Side-chain changes in a minibinder against a ClpS core domain protein

The target was the adaptor protein ClpS core domain-containing protein from Mesangiospermae.

Target sequence: MHSSPPRNLQYQDRRKSQKRKSKKMAPPYRVILHNDNFNKREYVVQVLMKVIPGMTVDNAVNIMQEAHINGLAVVIVCAQADAEQHCMQLRGNGLLSSVEPDGGGC

Starting binder, 81 residues: QKERELRKRAEKLMREFFKDVFKKLDELEASEDISASEYKRRRRAILQEIKELLRISEENADNAELLLKALERFMERRKAQ

Predicted complex (target, then binder):
């Protein structure tokens, strides 16, 4: 008698936050931060924390540094409408941002 | 009342702090002879300083005199280390 794991609530939450594979609904989009040499680094960090839900200091600093080093960095992966909203908010604060499908092309 | 002047002094301390910590991060990223564990330890220490500064700024946002005093104390502790 496998009384089952009928409440995979916690597993669903961890699976959703840990693995983003096999979502057959809307495809995910990534919000990109592009490097700019105009804004101070602390400003970039503060904007990320203000605009992006759940953004920690650690992640914001990582994103800022990756954009500086590699020319761009992924800020967050989410549904298209949310990604476009985040991009607009980043751009409204003077940062360079774009949105693209996340991993759709292969 | 010199609230504006106190806030400008606080902003100057914060800019000095961020200039220093981002310089330290740049130097850490350029390091070639450190282990992954030492890198993570040093990075974590720098991030904790940033977290503490931001906490001070948020907790004292409504009182410029308390903000400046807290920032000055924070900066003095950093120099002593």
């Amino acid at each position: 008698m496998h009384s089952s794991p009928p409440r995979n609530l916690q597993y669903q939450d961890r699976r959703k936050s840990q693995k983003r594979k096999s979502k057959k609904m809307a495809p995910p989009y990534r919000v990109i931060l592009h490097n700019d040499n105009f804004n101070k680094r602390e400003y970039v960090v503060q904007v990320l924390m203000k605009v992006i839900p759940g953004m920690t200091v650690d992640n914001a600093v990582n994103i800022m540094q990756e954009a500086h080093i590699n020319g761009l960095a992924v800020v967050i992966v989410c549904a298209q409408a949310d990604a476009e909203q985040h991009c607009m908010q980043l751009r409204g604060n003077g940062l360079l941002s774009s949105v693209e499908p996340d991993g759709g092309g292969c | 009342q010199k609230e504006r002047e106190l806030r400008k002094r606080a902003e100057k301390l914060m800019r000095e702090f961020f200039k220093d910590v981002f310089k330290k991060l740049d130097e850490l990223e350029a390091s070639e002879d450190i282990s992954a564990s030492e890198y993570k330890r040093r990075r974590r220490a720098i991030l904790q300083e940033i977290k503490e500064l931001l906490r001070i700024s948020e907790e004292n946002a409504d009182n410029a005199e308390l903000l400046l005093k807290a920032l000055e104390r924070f900066m003095e502790r950093r120099k002593a280390q």

All structures and all shifts in binding described here were predicted by computation, and none was confirmed by measurement.

1. L25S and I50R produced far looser predicted binding than the reference, the best design so far and at this point the starting binder. Binder Leu25, in helix 1, had grazed target Val61 and Gln65, while Ile50, in helix 2, had rested against target Val57. The variant had no reliable placement. Polar side chains probably suited these valines poorly, though neither change was tested alone.

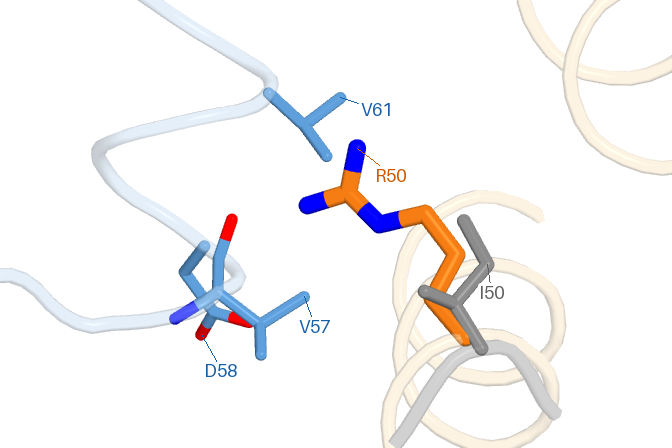
I50R overlaid on the earlier pose near target Val57, Asp58 and Val61, with the old side chain gray, the new one orange and target residues blue. The close-ups each come from a single predicted structure, whose polar contacts are dashed; some don't hold up in repeat predictions, and the text doesn't count them.

2. Following F18V and F22M, predicted affinity fell far below that of the reference. Both binder phenylalanines lay in helix 1, Phe18 against target Glu42 and Phe22 against target Arg41, Glu42 and Met64. No dependable pose emerged, perhaps because the replacements could not reproduce the broad surface of two rings.

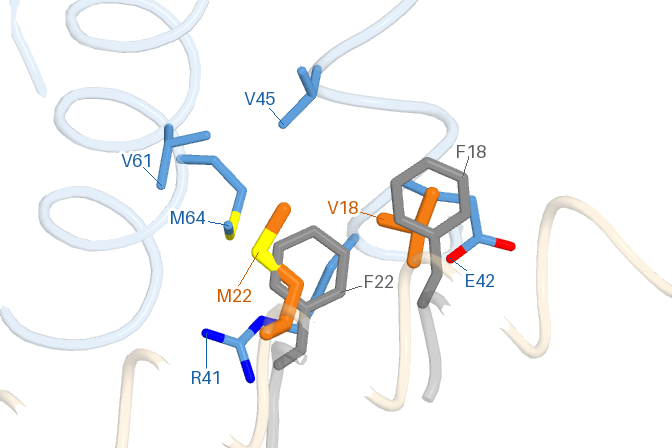
F22M and F18V with target Arg41, Glu42, Val45, Val61 and Met64.

3. The predicted effect of F22L and E29M on binding was strongly detrimental. Leucine kept binder position 22 hydrophobic but removed its ring, and methionine replaced a helix 1 glutamate that had only brushed target Gln65. The binding geometry became uncertain, and the loss could not be assigned to either change.

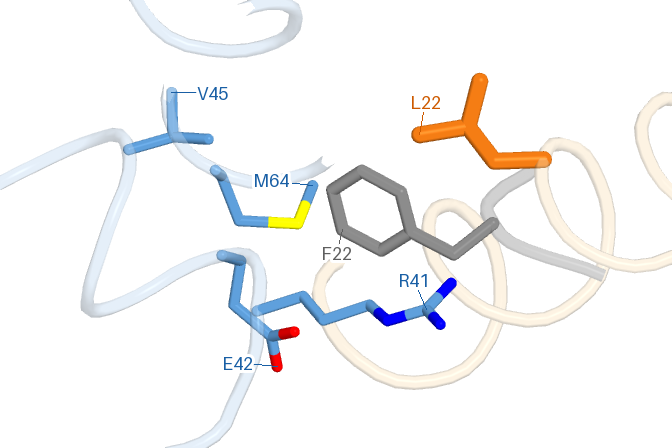
F22L overlaid on the earlier pose near target Arg41, Glu42, Val45 and Met64.

4. With F22N and R43Q, the modelled interaction was likely about equal to that of the reference, which was retained. Binder Asn22 hydrogen-bonded to target Arg41 and Glu42. In helix 2, Gln43 merely lay against target Gln65, whereas arginine had hydrogen-bonded to it and to Asn62. The binder also shifted: its Leu25 met target Arg41, its Glu29 hydrogen-bonded to His68, its Leu47 exchanged Asp58 for Gln65, and its Ile50 left Val57. The new contacts may have offset the missing ring.

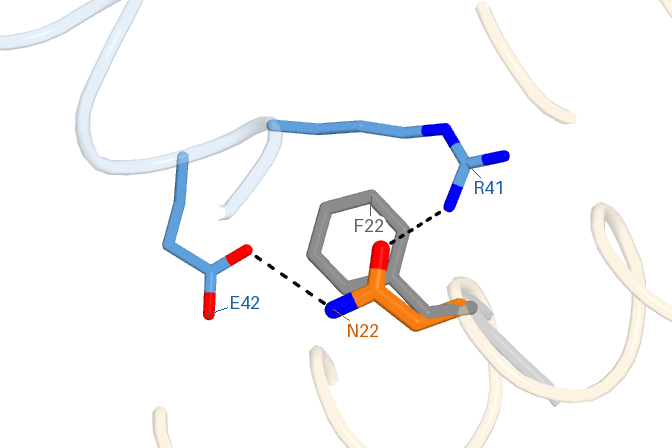
F22N with target Arg41 and Glu42, the old binder overlaid on the new pose.

5. The F22V and E29K variant was predicted to bind far less strongly than the reference and could not be positioned with confidence. At binder position 22, valine offered neither the reach of phenylalanine nor the hydrogen bonds of asparagine. The charge reversal near target Gln65 may also have contributed.

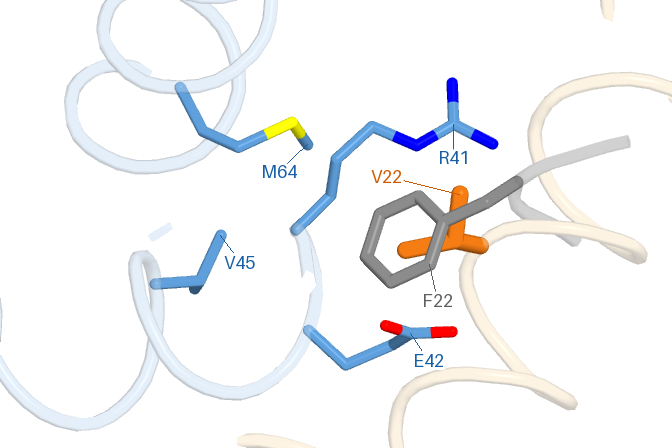
F22V with target Arg41, Glu42, Val45 and Met64.

6. D26W and I50V gave a binder expected to bind much more weakly than the reference. Binder Asp26, in helix 1, had formed a salt bridge with target Arg41, which tryptophan could not replace, and valine shortened the side chain facing target Val57. Either loss might explain why no trustworthy pose was found.

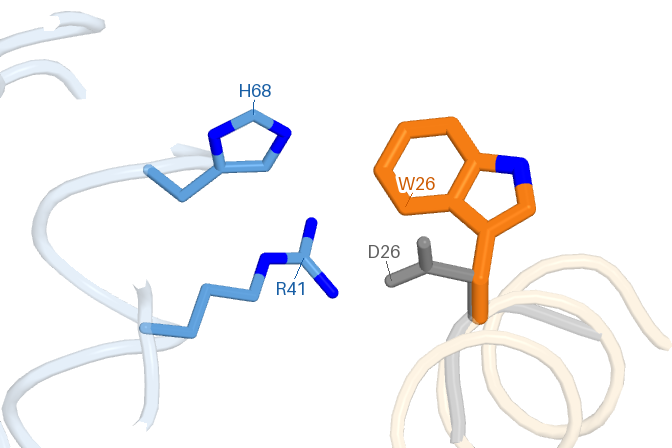
D26W overlaid on the earlier pose near target Arg41 and His68.

7. F22P and I50A produced much looser computed binding than the reference, with no settled placement. Proline removed the binder ring beside target Arg41, Glu42 and Met64 and probably disturbed helix 1, since it lacks a backbone amide hydrogen. Alanine left little to reach target Val57.

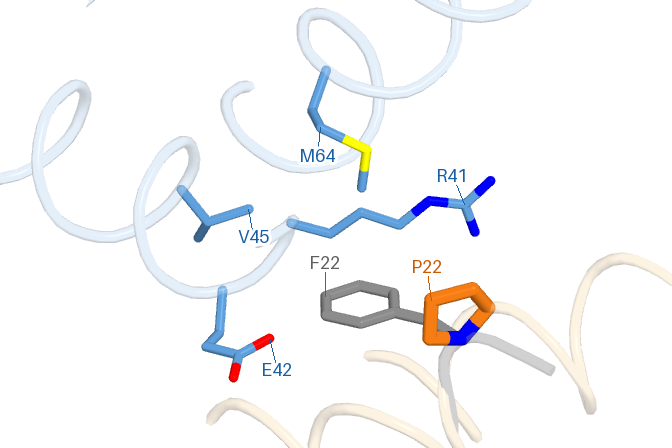
F22P overlaid on the earlier pose near target Arg41, Glu42, Val45 and Met64.

8. After F22I and L25P, predicted affinity decreased sharply from the reference. The arrangement of the complex was again uncertain. Branched isoleucine may have fitted poorly where the binder's flat ring had been, and a proline one turn later, facing target Val61 and Gln65, could have distorted the helix.

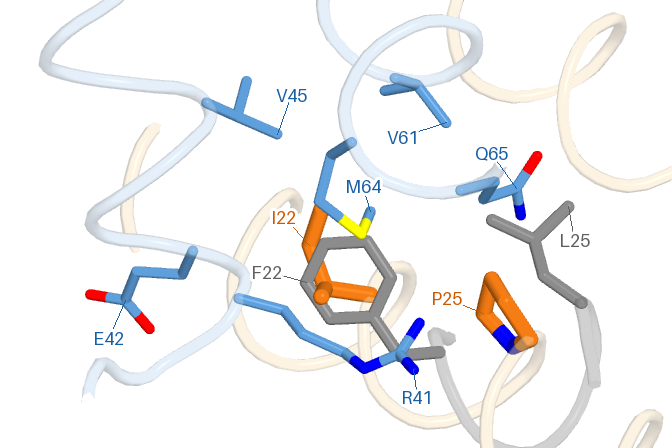
F22I and L25P with target Arg41, Glu42, Val45, Val61, Met64 and Gln65.

9. The modelled effect of D26V and E29K was highly unfavorable to binding. Binder Val26 lost the salt bridge to target Arg41 and only skimmed Gln65, while binder Lys29 made no lasting contact. Replacing two acids and adding a positive charge plausibly left helix 1 mismatched to the target arginine.

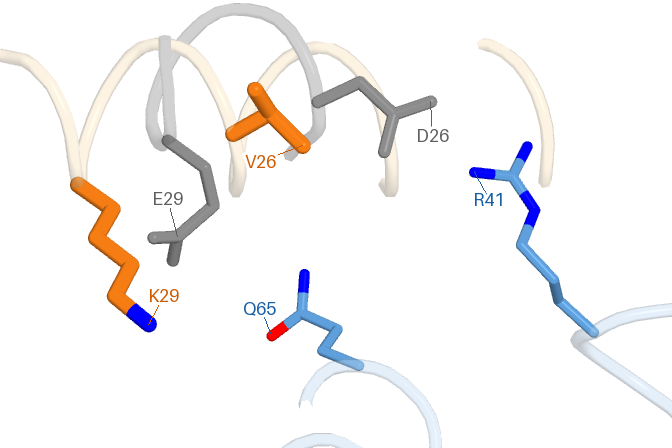
D26V and E29K with target Arg41 and Gln65.

10. With K51R and L54F, the predicted interaction was likely stronger than that of the reference. In helix 2, binder Arg51 kept lysine's contact with target Val57 and added a salt bridge to Asp58. Binder Leu54 had only grazed target Gln46, Met49 and Val57, whereas Phe54 packed against all three and Val45. Binder Arg15 also came near the like-charged target Lys40. Fuller coverage of a largely hydrophobic patch and the new charge pair could both have helped. This variant became the reference.

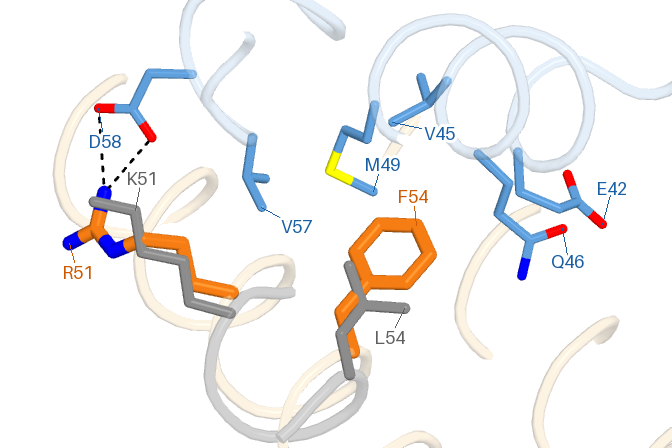
L54F and K51R with target Glu42, Val45, Gln46, Met49, Val57 and Asp58.

11. The L25T and R51M variant bound far less strongly than the new reference in the prediction, and its pose was unreliable. Methionine could not sustain the binder's salt bridge to target Asp58, while threonine put a smaller, more polar group near target Val61. Their separate effects remained unknown.

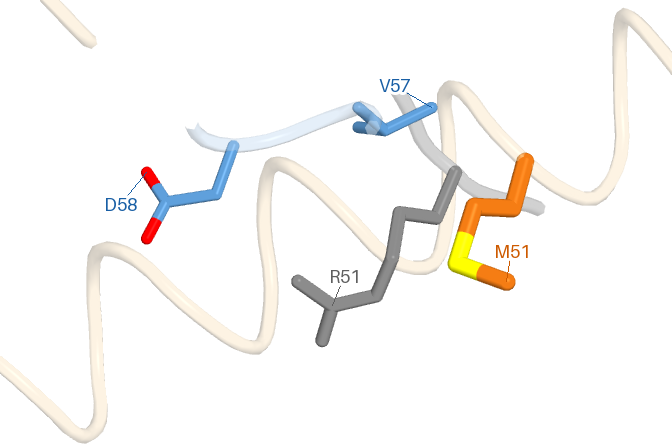
R51M with target Val57 and Asp58.

12. E29Q and F54H yielded a binder predicted to bind far more weakly than the reference. Binder Glu29, lightly touching target Gln65 and Ile69, lost its charge, and a smaller, polar ring replaced Phe54. No credible placement resulted, possibly because histidine suited target Val45, Met49 and Val57 poorly.

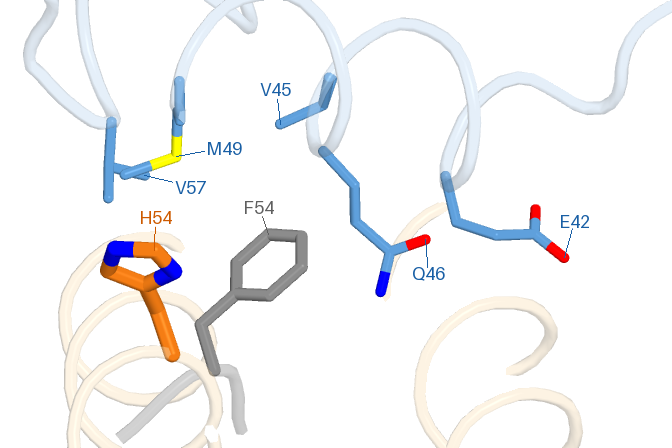
F54H with target Glu42, Val45, Gln46, Met49 and Val57.

13. L25F and D26Q produced far looser modelled binding than the reference, leaving the pose undetermined. Glutamine kept binder position 26 polar but lacked the charge that had paired with target Arg41. Phenylalanine might also have crowded target Val61 and Gln65.

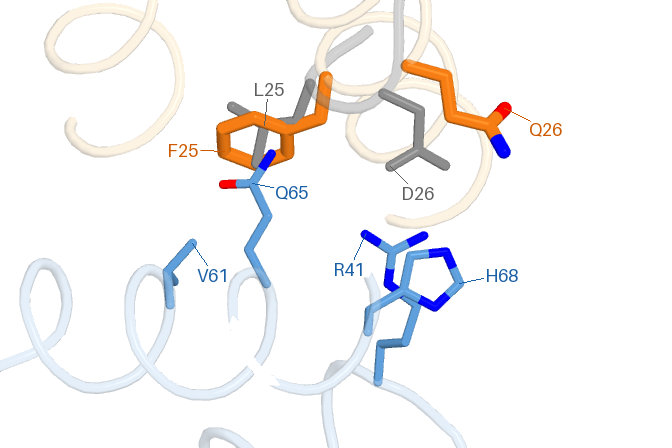
L25F and D26Q overlaid on the earlier pose near target Arg41, Val61, Gln65 and His68.

14. Following F18N and E29H, computed affinity dropped steeply relative to the reference. The binder gave up its ring against target Glu42 and its acid near target Gln65 and Ile69. With no dependable pose, the contacts could not show which mattered more.

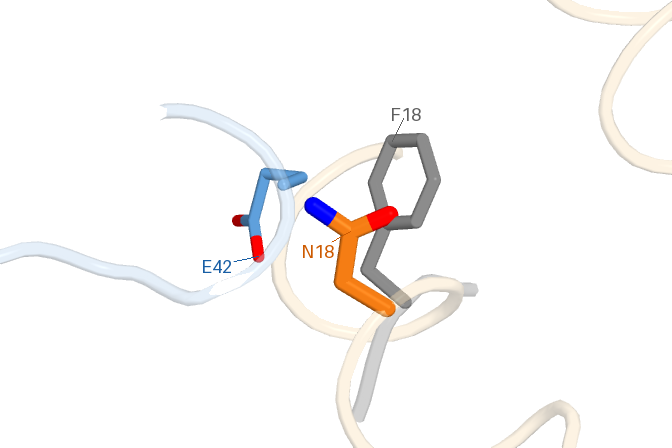
F18N overlaid on the earlier pose near target Glu42.

15. The predicted effect of R43Q and F54V on binding was severely detrimental. The pose shifted, and binder Gln43 only brushed target Asn62, having lost both of arginine's hydrogen bonds. Binder Val54 reached only target Val57, and new packing of binder Arg51 against target Asp58 did not compensate. Since R43Q had appeared in the neutral variant 4, the lost ring was the likelier cause.

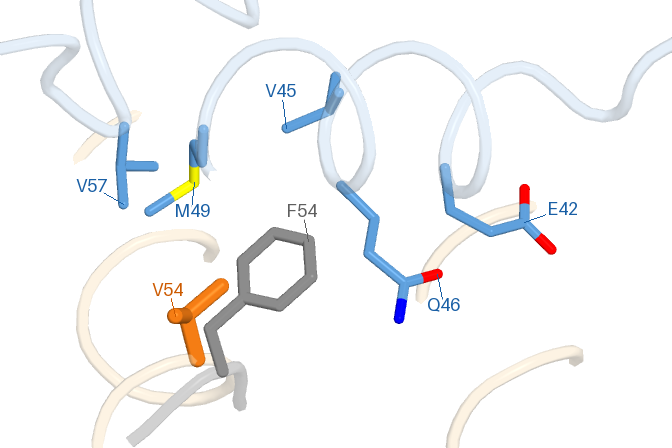
F54V with target Glu42, Val45, Gln46, Met49 and Val57.

16. With Q1S and R15S, predicted binding likely matched that of the reference, which stayed unchanged. The binder's first residue made no persistent contact in either form. Its Arg15, in helix 1, had formed a salt bridge with target Glu42 while lying against target Lys40, and serine scarcely reached either. The lost attraction and relieved repulsion may have cancelled.

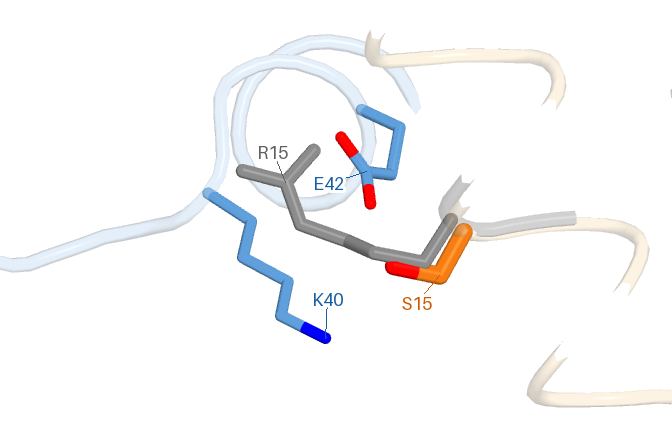
R15S with target Lys40 and Glu42.

17. The L47M and F54H variant was expected to bind much less strongly than the reference. Binder Met47, in helix 2, preserved leucine's contacts with target Asp58 and Val61. Binder His54 kept target Met49 and Val57 but lost Val45 and Gln46, which again suggested that this patch favored a large nonpolar ring.

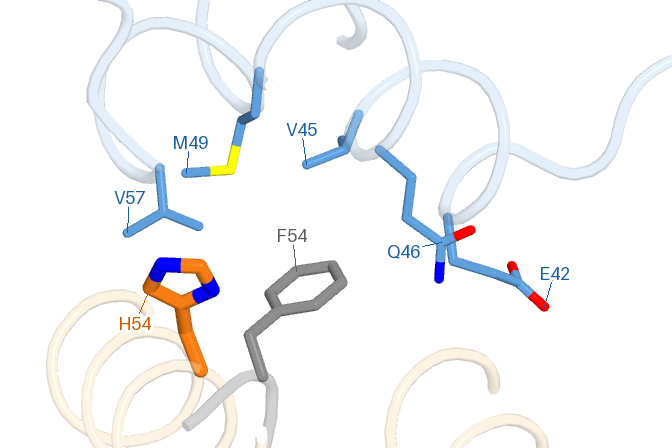
F54H with target Glu42, Val45, Gln46, Met49 and Val57.

18. R15G and R43F gave a binder computed to bind more weakly than the reference. Binder Gly15 barely reached target Glu42, and Phe43 lay against target Asn62 without hydrogen bonds, although binder Phe54 gained contact with Glu42. As serine had been tolerated at position 15, the cost may have come from glycine loosening the helix or from a nonpolar ring facing target amides.

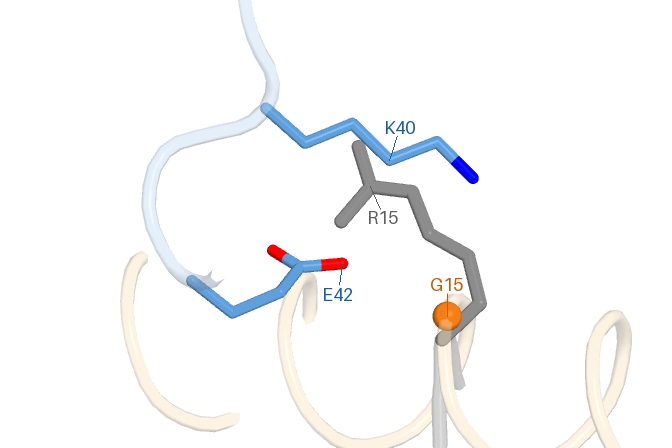
R15G with target Lys40 and Glu42.

19. S37A and R43K produced tighter predicted binding than the reference, and both were carried forward. Binder position 37, in helix 2, had no sustained target contact before or after. Binder Lys43 kept the hydrogen bond to target Asn62 but lost that to Gln65. The contacts did not explain the gain, although alanine may have stabilized the helix.

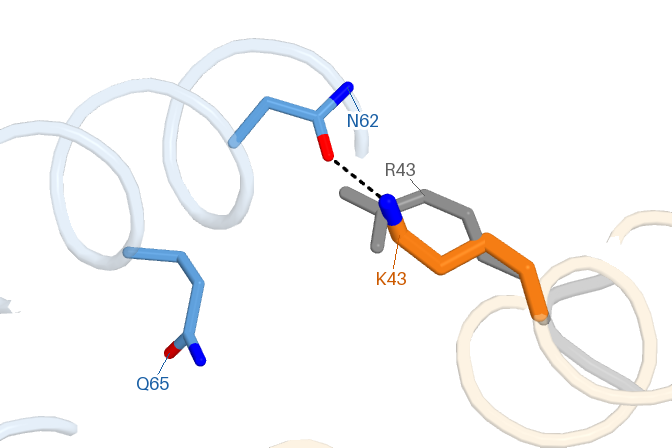
R43K with target Asn62 and Gln65.

The best design was variant 19, which differed from the start by S37A, R43K, K51R and L54F. It had a confidently modelled interface and was predicted to bind far better than the starting binder.

Final sequence: QKERELRKRAEKLMREFFKDVFKKLDELEASEDISAAEYKRRKRAILQEIRELFRISEENADNAELLLKALERFMERRKAQ

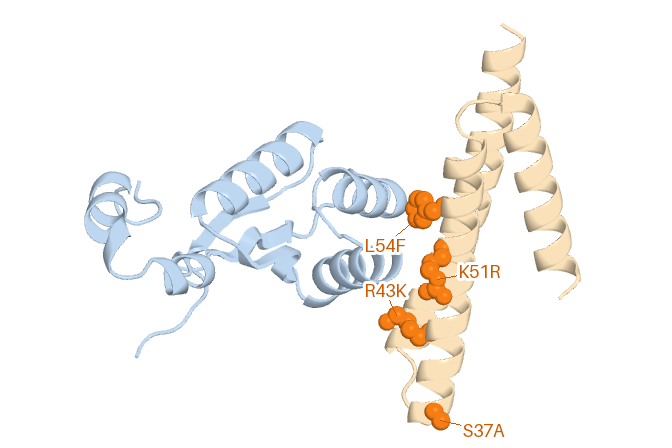
The final complex, with the target pale blue, the binder pale orange and side chains differing from the start as orange spheres.

On binder helix 2, the predictions favored a large nonpolar ring at position 54, covering target Val45, Gln46, Met49 and Val57, together with arginine at 51 paired with target Asp58. Binder Leu47 and Ile50 supplied hydrophobic contact with target Val61, and lysine at 43 donated a hydrogen bond to target Asn62.

On helix 1, they favored keeping phenylalanines at 18 and 22 against target Glu42, the latter also meeting Arg41 and Met64, although asparagine at 22 was tolerated in a shifted pose. Aspartate at binder position 26 paired with target Arg41 and finally also hydrogen-bonded to Gln65. Binder Leu25 and Glu29 ended against target Gln65, with Glu29 also reaching Ile69, while positions 1 and 15 accepted serine.

Because every variant carried two changes, individual preferences remained inferences. With that limit, the predictions argued against smaller or polar residues at binder position 54, nonaromatic hydrophobic residues at 22, loss of the charges at 26 and 51, and proline within helix 1.